# A minibinder for 7,8-dihydroneopterin aldolase

Our target was bacterial 7,8-dihydroneopterin aldolase.

Target sequence: MSTGTIRIEELTVHCVIGIIESERLRDQRILIDAELDTDFSAAAASDSIDDTINYAVVAEHLTRLAVEGRFYLVEAYVSHATQLLLDRYPQVSRVRVSVRKPDILPAARSVGVSLERRR

Starting binder sequence: MSRAERRRAIRARNRAESAALAAAVEARGGEVDLVEEGTEITLWAYLDGFIQIFVFNRNGPKLVFDKPWRRRR

A model of the two together, with the target as the first chain:
């Protein structure tokens, strides 16, 4: 078994997320990180997109969920994002999604949450 | 059945079932967008002020998200 990790780092999305009045009225920049664990053996043998996960499509799902979901809580976003990815990609054994708000708390580089789910 | 034949059968079923769901949503005045990757389809449905996400994988459709939705300007 050749379990590998597909990573998306600092996927930048502008969307409504949060409970604060200013957050409900304007898009803010968020940074999304994702990790998906899957067996790389078939892809390594075939060199075919049909045998792997297209990370561009993963990024599209994460982005659209954030934009369309207009979540109040970052915990809700990562809970739905991890479940969506597990349901969409049956070959994934572990998923981790993190979201950070780099612009909301001046004294911090960012605030955020991370959630990991396993199959 | 070969691996390739099995994949083609799954893809064909998922295309047919997602198209039927899309038509039903559109018939009710909703909007649909589909993202196809390999044999799997993700269907984003917008109807009656809700967004729903359906995943069509090897085991058929699953509703994975259902929330109030506001059209973006």
């Amino acid at each position: 078994m050749s379990t590998g990790t597909i990573r998306i780092e600092e996927l930048t999305v502008h969307c409504v997320i949060g409970i604060i009045e200013s957050e409900r009225l304007r898009d803010q920049r968020i940074l999304i990180d994702a990790e998906l664990d899957t067996d790389f053996s078939a892809a390594a043998a075939s060199d075919s997109i049909d045998d792997t996960i297209n990370y561009a499509v993963v990024a599209e799902h994460l982005t659209r969920l954030a934009v369309e979901g207009r979540f109040y809580l970052v915990e809700a976003y990562v809970s739905h994002a991890t479940q969506l990815l597990l349901d969409r990609y049956p070959q994934v054994s572990r998923v981790r999604v993190s979201v950070r708000k780099p612009d909301i708390l001046p004294a911090a580089r960012s605030v955020g949450v991370s959630l990991e789910r396993r199959r | 059945m070969s691996r390739a034949e099995r994949r083609r059968a799954i893809r064909a079923r998922n295309r047919a079932e997602s198209a039927a769901l899309a038509a039903a949503v559109e018939a009710r005045g909703g909007e649909v967008d589909l993202v196809e990757e390999g044999t799997e389809i993700t269907l984003w449905a917008y109807l009656d002020g809700f967004i729903q996400i359906f995943v069509f994988n090897r085991n058929g459709p699953k509703l994975v998200f259902d929330k109030p939705w506001r059209r973006r300007r």

Every structure here, and every effect on binding, was predicted by computer rather than measured.

## The sheet face and its flanking loop

The first candidate brought three mutations to the binder: Asp33Thr, Thr42Met and Ile51Ser. If I had to sum up their predicted effect in a word, it'd be worse, and by a wide margin. The binder's Asp33 had formed a salt bridge with target Arg64, its Thr42 had hydrogen-bonded to target His61 and Arg88, and its Ile51 had rested against target Glu68. The mutant could not be placed reliably. Losing those polar links was a plausible cause, though no single mutation could be blamed. The starting design remained the incumbent.

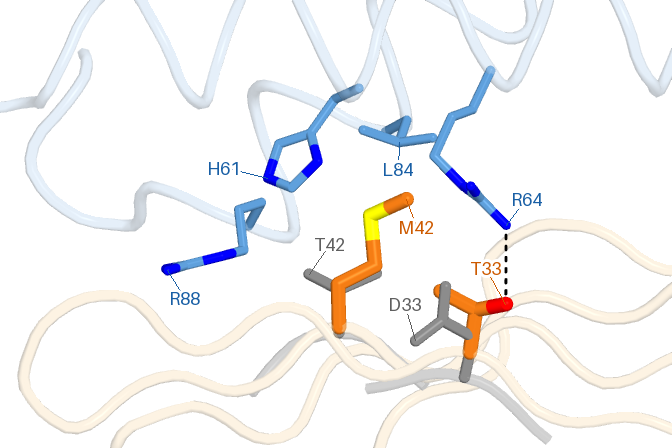
Thr42Met and Asp33Thr near target His61, Arg64 and Arg88, with old side chains in gray, new ones in orange and target residues in blue. Here and below, any dashes link polar atoms that lie close in one sampled model; the discussion ignores those that don't recur across predictions.

Next came the Val35Ser and Arg70Met mutant, which was expected to bind about as well as the incumbent. On the binder's first strand, Val35 had leaned on target Glu60 and His61, which serine only grazed. Methionine removed a positive loop charge that had sat close to the target's own Arg70, and binder Arg7 gained a salt bridge to target Asp51. Losses and gains may have cancelled, and neither mutation was kept.

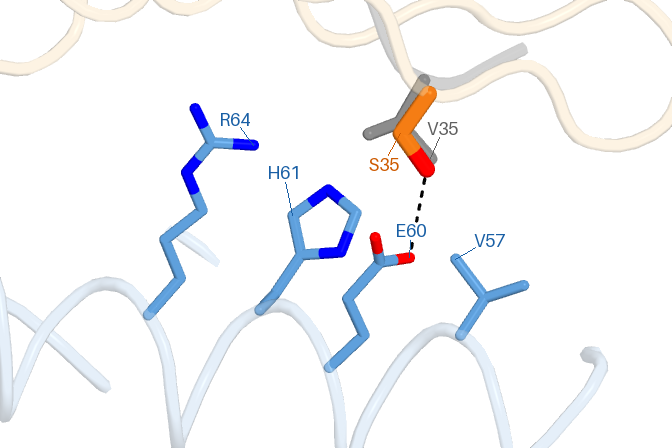
Val35Ser beside target Val57, Glu60 and His61.

Under Ile41Glu and Trp44Glu, both on the second strand, the predicted affinity moved sharply downward. Binder Ile41 had hardly reached target Arg88, but binder Trp44 had lain against target Arg64 and Leu65. No trustworthy pose emerged. I suspected the tryptophan's loss, since a small, charged side chain is a poor substitute for a broad ring over nonpolar atoms.

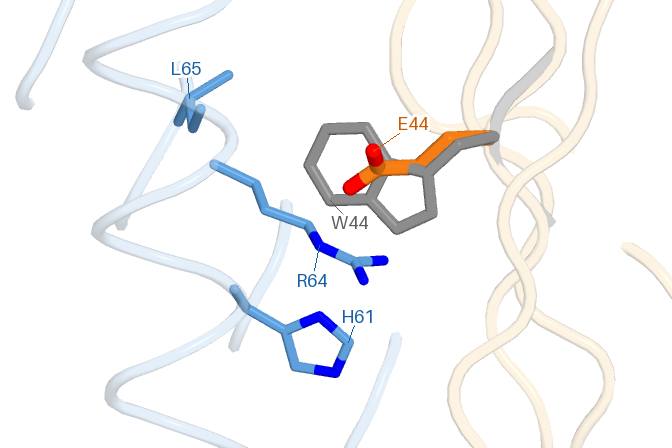
Trp44Glu facing target His61, Arg64 and Leu65.

With Glu40Gln, Thr42Asn and Arg72Lys, the modelled binder held the target far less firmly. In the incumbent, Glu40 and Thr42 both engaged target Arg88, by a salt bridge and a hydrogen bond respectively, while binder Arg72 paired with target Asp27. These swaps looked mild, but glutamine lacks the charge, and asparagine suits a strand less well than threonine. Without a dependable structure, those explanations stayed guesses.

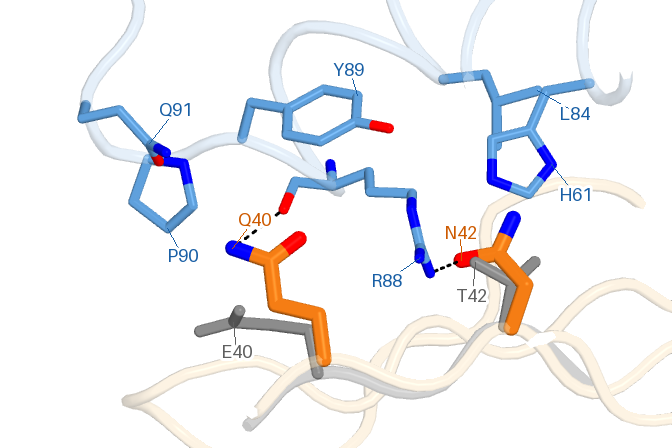
Thr42Asn and Glu40Gln near target His61, Arg88 and Pro90.

## The outer strands and the Arg88 patch

Then came Phe65Leu and Lys67Arg, on the binder's fourth strand. In a word, the prediction was better. Leucine kept the phenylalanine's contacts with target Phe71 and His80, though it gave up the target's Leu65. Where lysine had found no lasting partner, arginine lay against target Phe71 and hydrogen-bonded to the backbone of target Gly69. Binder Val64 also picked up target Leu84. Arginine's flat, hydrogen-donating tip seemed well suited to a ring beside exposed backbone, but the credit belonged to the pair, and this candidate became the incumbent.

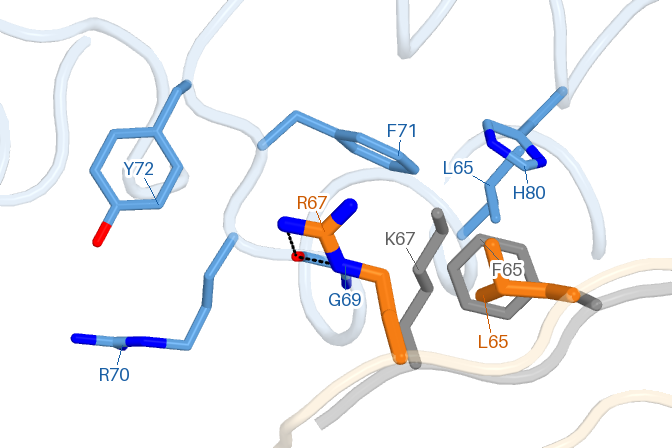
Phe65Leu and Lys67Arg beside target Gly69, Phe71 and His80.

The mutant carrying Glu37Leu, Leu65Phe and Arg72His was predicted to bind far less avidly than the new incumbent. Binder Glu37, on the first strand, had formed a salt bridge to the target's Arg88 and hydrogen bonds to its Tyr89 and Asn54 backbone. A leucine side chain could supply none of these. Histidine probably also weakened the pairing with target Asp27, and phenylalanine undid part of the previous change. No convincing pose was available to sort out the causes.

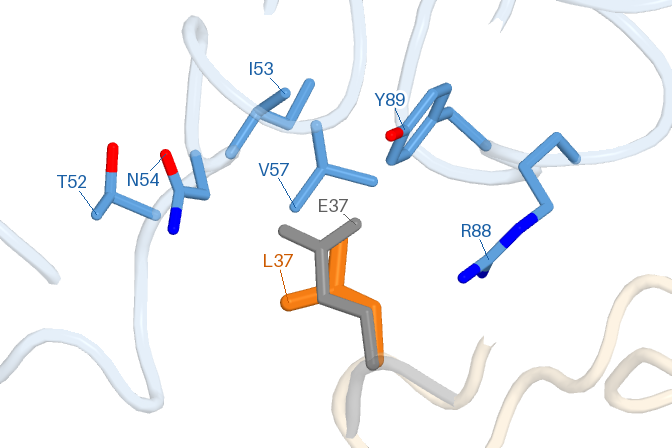
Glu37Leu overlaid on the incumbent's pose, with target Asn54, Arg88 and Tyr89.

Under Glu40Ser alone, the computed affinity hardly moved. In this incumbent, the second-strand glutamate touched target Arg88 and Pro90 without a salt bridge. Serine still touched Arg88, and binder Arg58 took up contact with target Pro90. The charge at position 40 therefore looked dispensable, but the incumbent stayed.

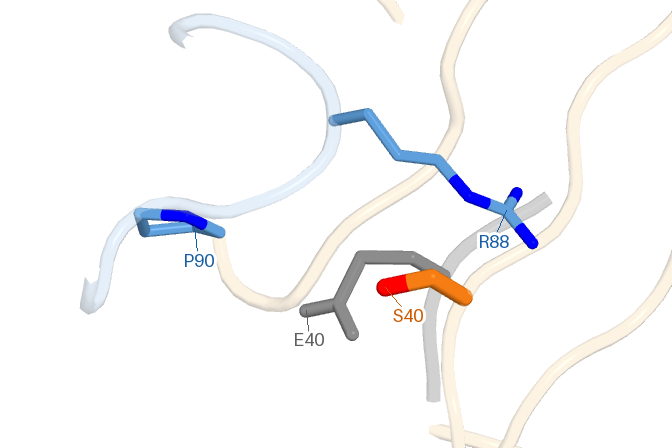
Glu40Ser next to target Arg88 and Pro90.

With Glu37Asp, Leu65Ala and Arg67Lys, the binder's predicted grip was much looser, and its placement became uncertain. Aspartate kept the charge but may have been too short for the network around target Asn54, Arg88 and Tyr89. Alanine offered less surface to target Phe71 and His80, and lysine had earlier failed to engage target Gly69. Both ends of the sheet may have suffered at once.

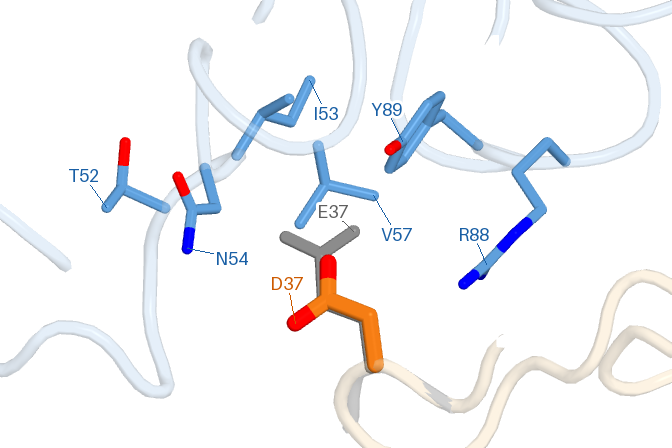
Glu37Asp among target Asn54, Val57, Arg88 and Tyr89.

## Around the target's Glu68 and Asp87

Ile51Lys changed the binder's third strand, and my one word for that prediction would be worse. Like isoleucine, lysine lay against target Glu68, and it even added a hydrogen bond to that residue's backbone. Meanwhile, binder Tyr46 gained a hydrogen bond to the same glutamate and binder Trp69 lost its own. These contacts did not clearly explain the decline, but placing a positive charge beside an acid had produced no salt bridge.

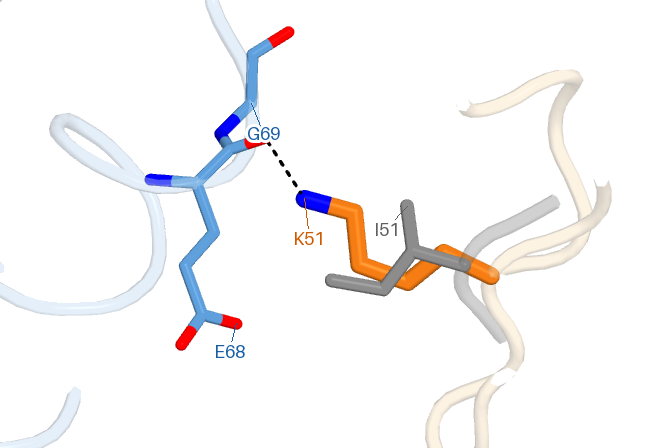
Ile51Lys beside target Glu68 and Gly69.

The Thr42Leu, Val64Trp and Arg72Gln mutant was expected to bind much less avidly than the incumbent. Binder Val64 had nestled against target Gln83, Leu84 and Asp87, where tryptophan may have been too bulky. The other mutations removed the hydroxyl facing target His61 and Arg88 and the charge facing target Asp27. With no credible complex to inspect, all three remained suspects.

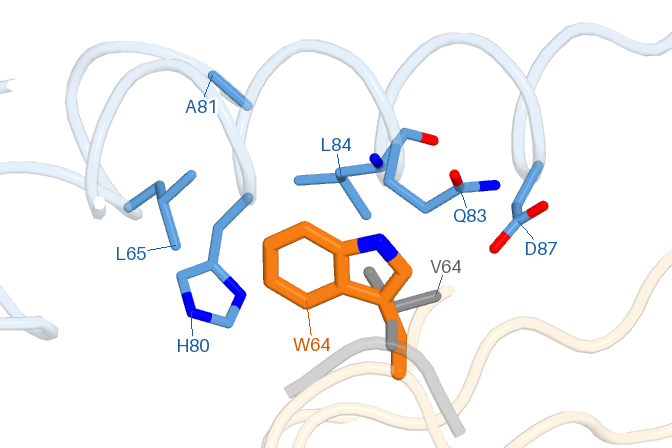
Val64Trp near target His80, Gln83, Leu84 and Asp87.

Under Glu36Pro and Lys62Tyr, the modelled affinity fell steeply, and no pose could be trusted. On the fourth strand, binder Lys62 had made a salt bridge with target Asp87, which tyrosine could not reproduce. Binder Glu36 had only brushed target Arg88, but proline lacks a backbone amide hydrogen and could have distorted the first strand.

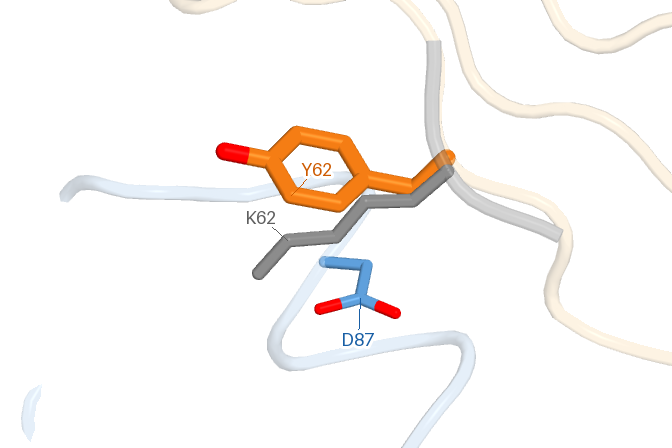
Lys62Tyr opposite target Asp87.

With Tyr46Ala, the binder was predicted to hold the target less firmly. This second-strand tyrosine had hydrogen-bonded to target Arg64 and pressed against target Glu68, whereas alanine made no persistent contact. Because the mutation came alone, I could reasonably infer that the tyrosine's reach mattered, and it stayed in the design.

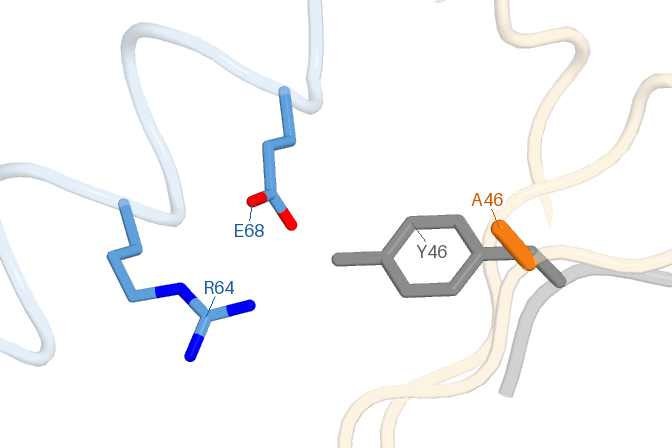
Tyr46Ala with target Arg64 and Glu68.

## The binder's helix, sheet and loops

Asn14Ala lay in the binder's helix. Put in a word, its computed outcome was better. Neither side chain made steady contact with the target. Elsewhere, though, binder Asn57 gained a hydrogen bond to the backbone of target Arg88, and binder Arg58 and Asn59 settled against target Pro90. Alanine favors helices and may have steadied the fold, although the contacts did not show how that would reach the loop. This candidate became the incumbent.

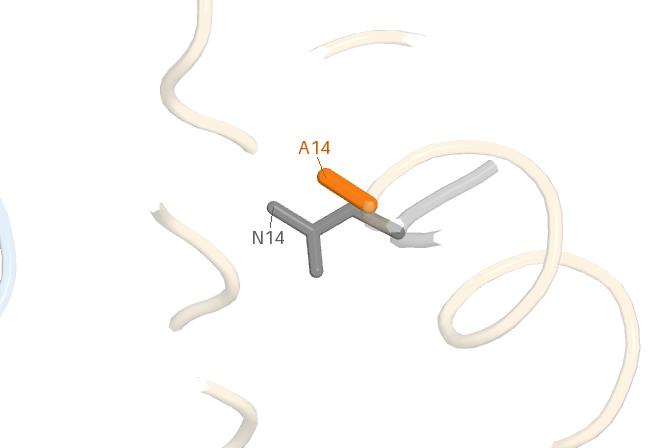
Asn14Ala, with no target residue near enough to be drawn.

The candidate with Glu40Gln, Trp44Ser and Trp69His was predicted to bind far less avidly than that incumbent. Binder Trp44 had covered target His61, Arg64 and Leu65, and binder Trp69 had hydrogen-bonded to target Glu68. Binder Glu40 had touched target Arg88 and Tyr89, but its position had already tolerated serine. I therefore suspected the lost tryptophans, with no reliable pose to confirm it.

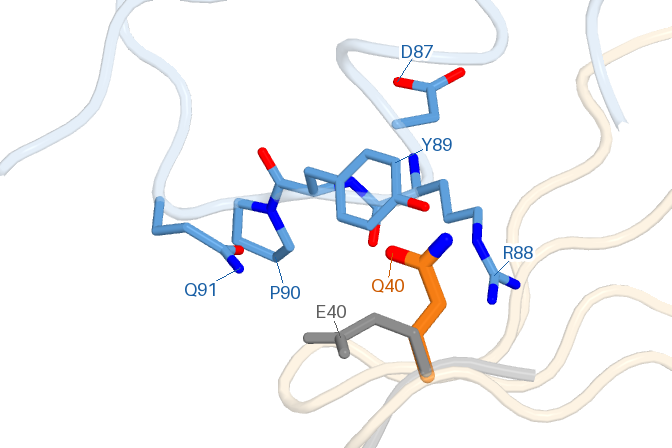
Glu40Gln overlaid on the incumbent's pose, near target Arg88, Tyr89 and Pro90.

Under Trp44Gln, Arg67Ser and Arg72Lys, the expected affinity dropped a long way, leaving the binder's position in doubt. The broad ring over target His61, Arg64 and Leu65 was gone again, and serine was probably too short to reach target Gly69 and Phe71. Lysine at least preserved the charge facing target Asp27, though its own effect was unknown.

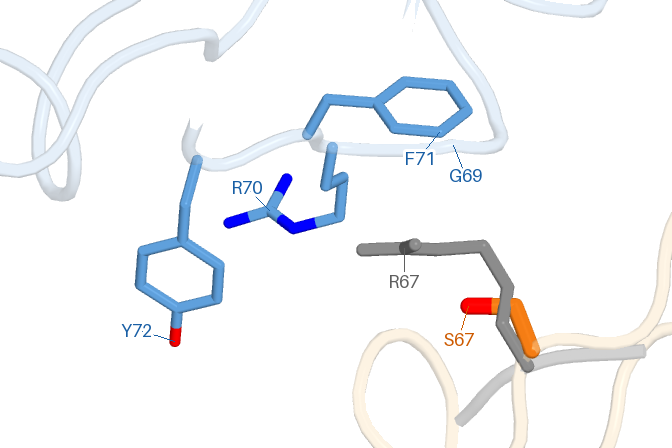
Arg67Ser overlaid on the incumbent's pose, beside target Gly69 and Phe71.

With Val25Ile, Glu40Ser and Arg58Glu, the modelled binder held the target more firmly. Its Ser40 stayed against target Arg88 and hydrogen-bonded to that backbone, giving up the glutamate's contact with target Tyr89. In the binder's loop, Glu58 touched target Pro90 as arginine had, while helix position 25 had no steady target contact before or after. Binder Val35, Val55 and Asn59 lost touch with target Glu60, Asp87 and Pro90, respectively. The new hydrogen bond may have helped, but Glu40Ser alone had been neutral earlier, so I could credit only the combination. All three were kept.

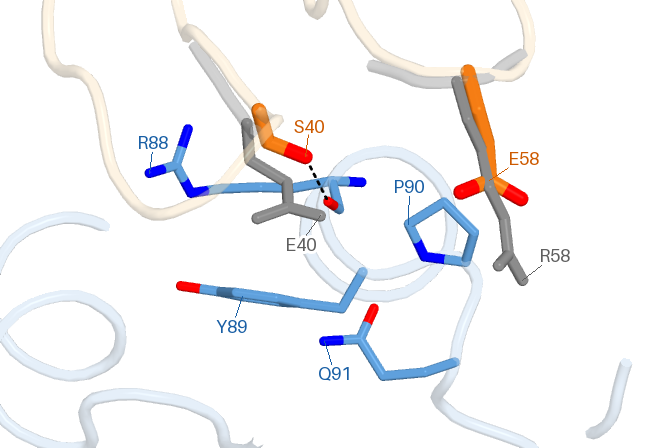
Glu40Ser and Arg58Glu near target Arg88, Tyr89 and Pro90.

## The whole interface

That candidate was the best overall. It carried Asn14Ala, Val25Ile, Glu40Ser, Arg58Glu, Phe65Leu and Lys67Arg, and was predicted to bind far better than the starting design, through a confidently modelled interface.

Final binder sequence: MSRAERRRAIRARARAESAALAAAIEARGGEVDLVEEGTSITLWAYLDGFIQIFVFNENGPKLVLDRPWRRRR

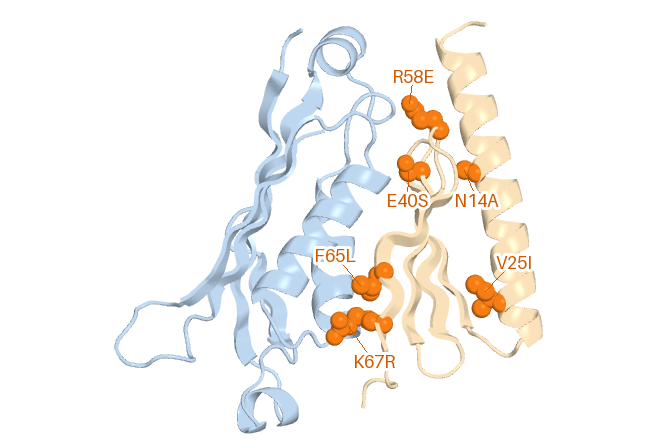
The whole final complex, with the target in pale blue, the binder in pale orange and the side chains changed from the start as orange spheres.

So what did this target want? The predictions favored a sheet laid across its helices, with large aromatics at binder positions 44 and 46 covering target His61, Arg64, Leu65 and Glu68, and a nonpolar isoleucine at 51. Around target Arg88, they favored a long acid at binder position 37 and small hydroxyl side chains at 40 and 42. Beside target Phe71, they preferred leucine at binder position 65 together with arginine at 67. The best design also kept a compact Val64, had alanine at helix position 14, and retained salt bridges from its Arg3, Asp33, Lys62 and Arg72 to target Asp51, Arg64, Asp87 and Asp27, respectively.

The clearest things to avoid were lysine at binder position 51 and alanine at 46, each predicted to weaken binding on its own. Every candidate that replaced binder Glu37, Thr42, Trp44 or Arg72 fared far worse, as did those with proline at 36 or tryptophan at 64. Those mutations always came with others, so the predictions argued for caution there without fixing individual blame.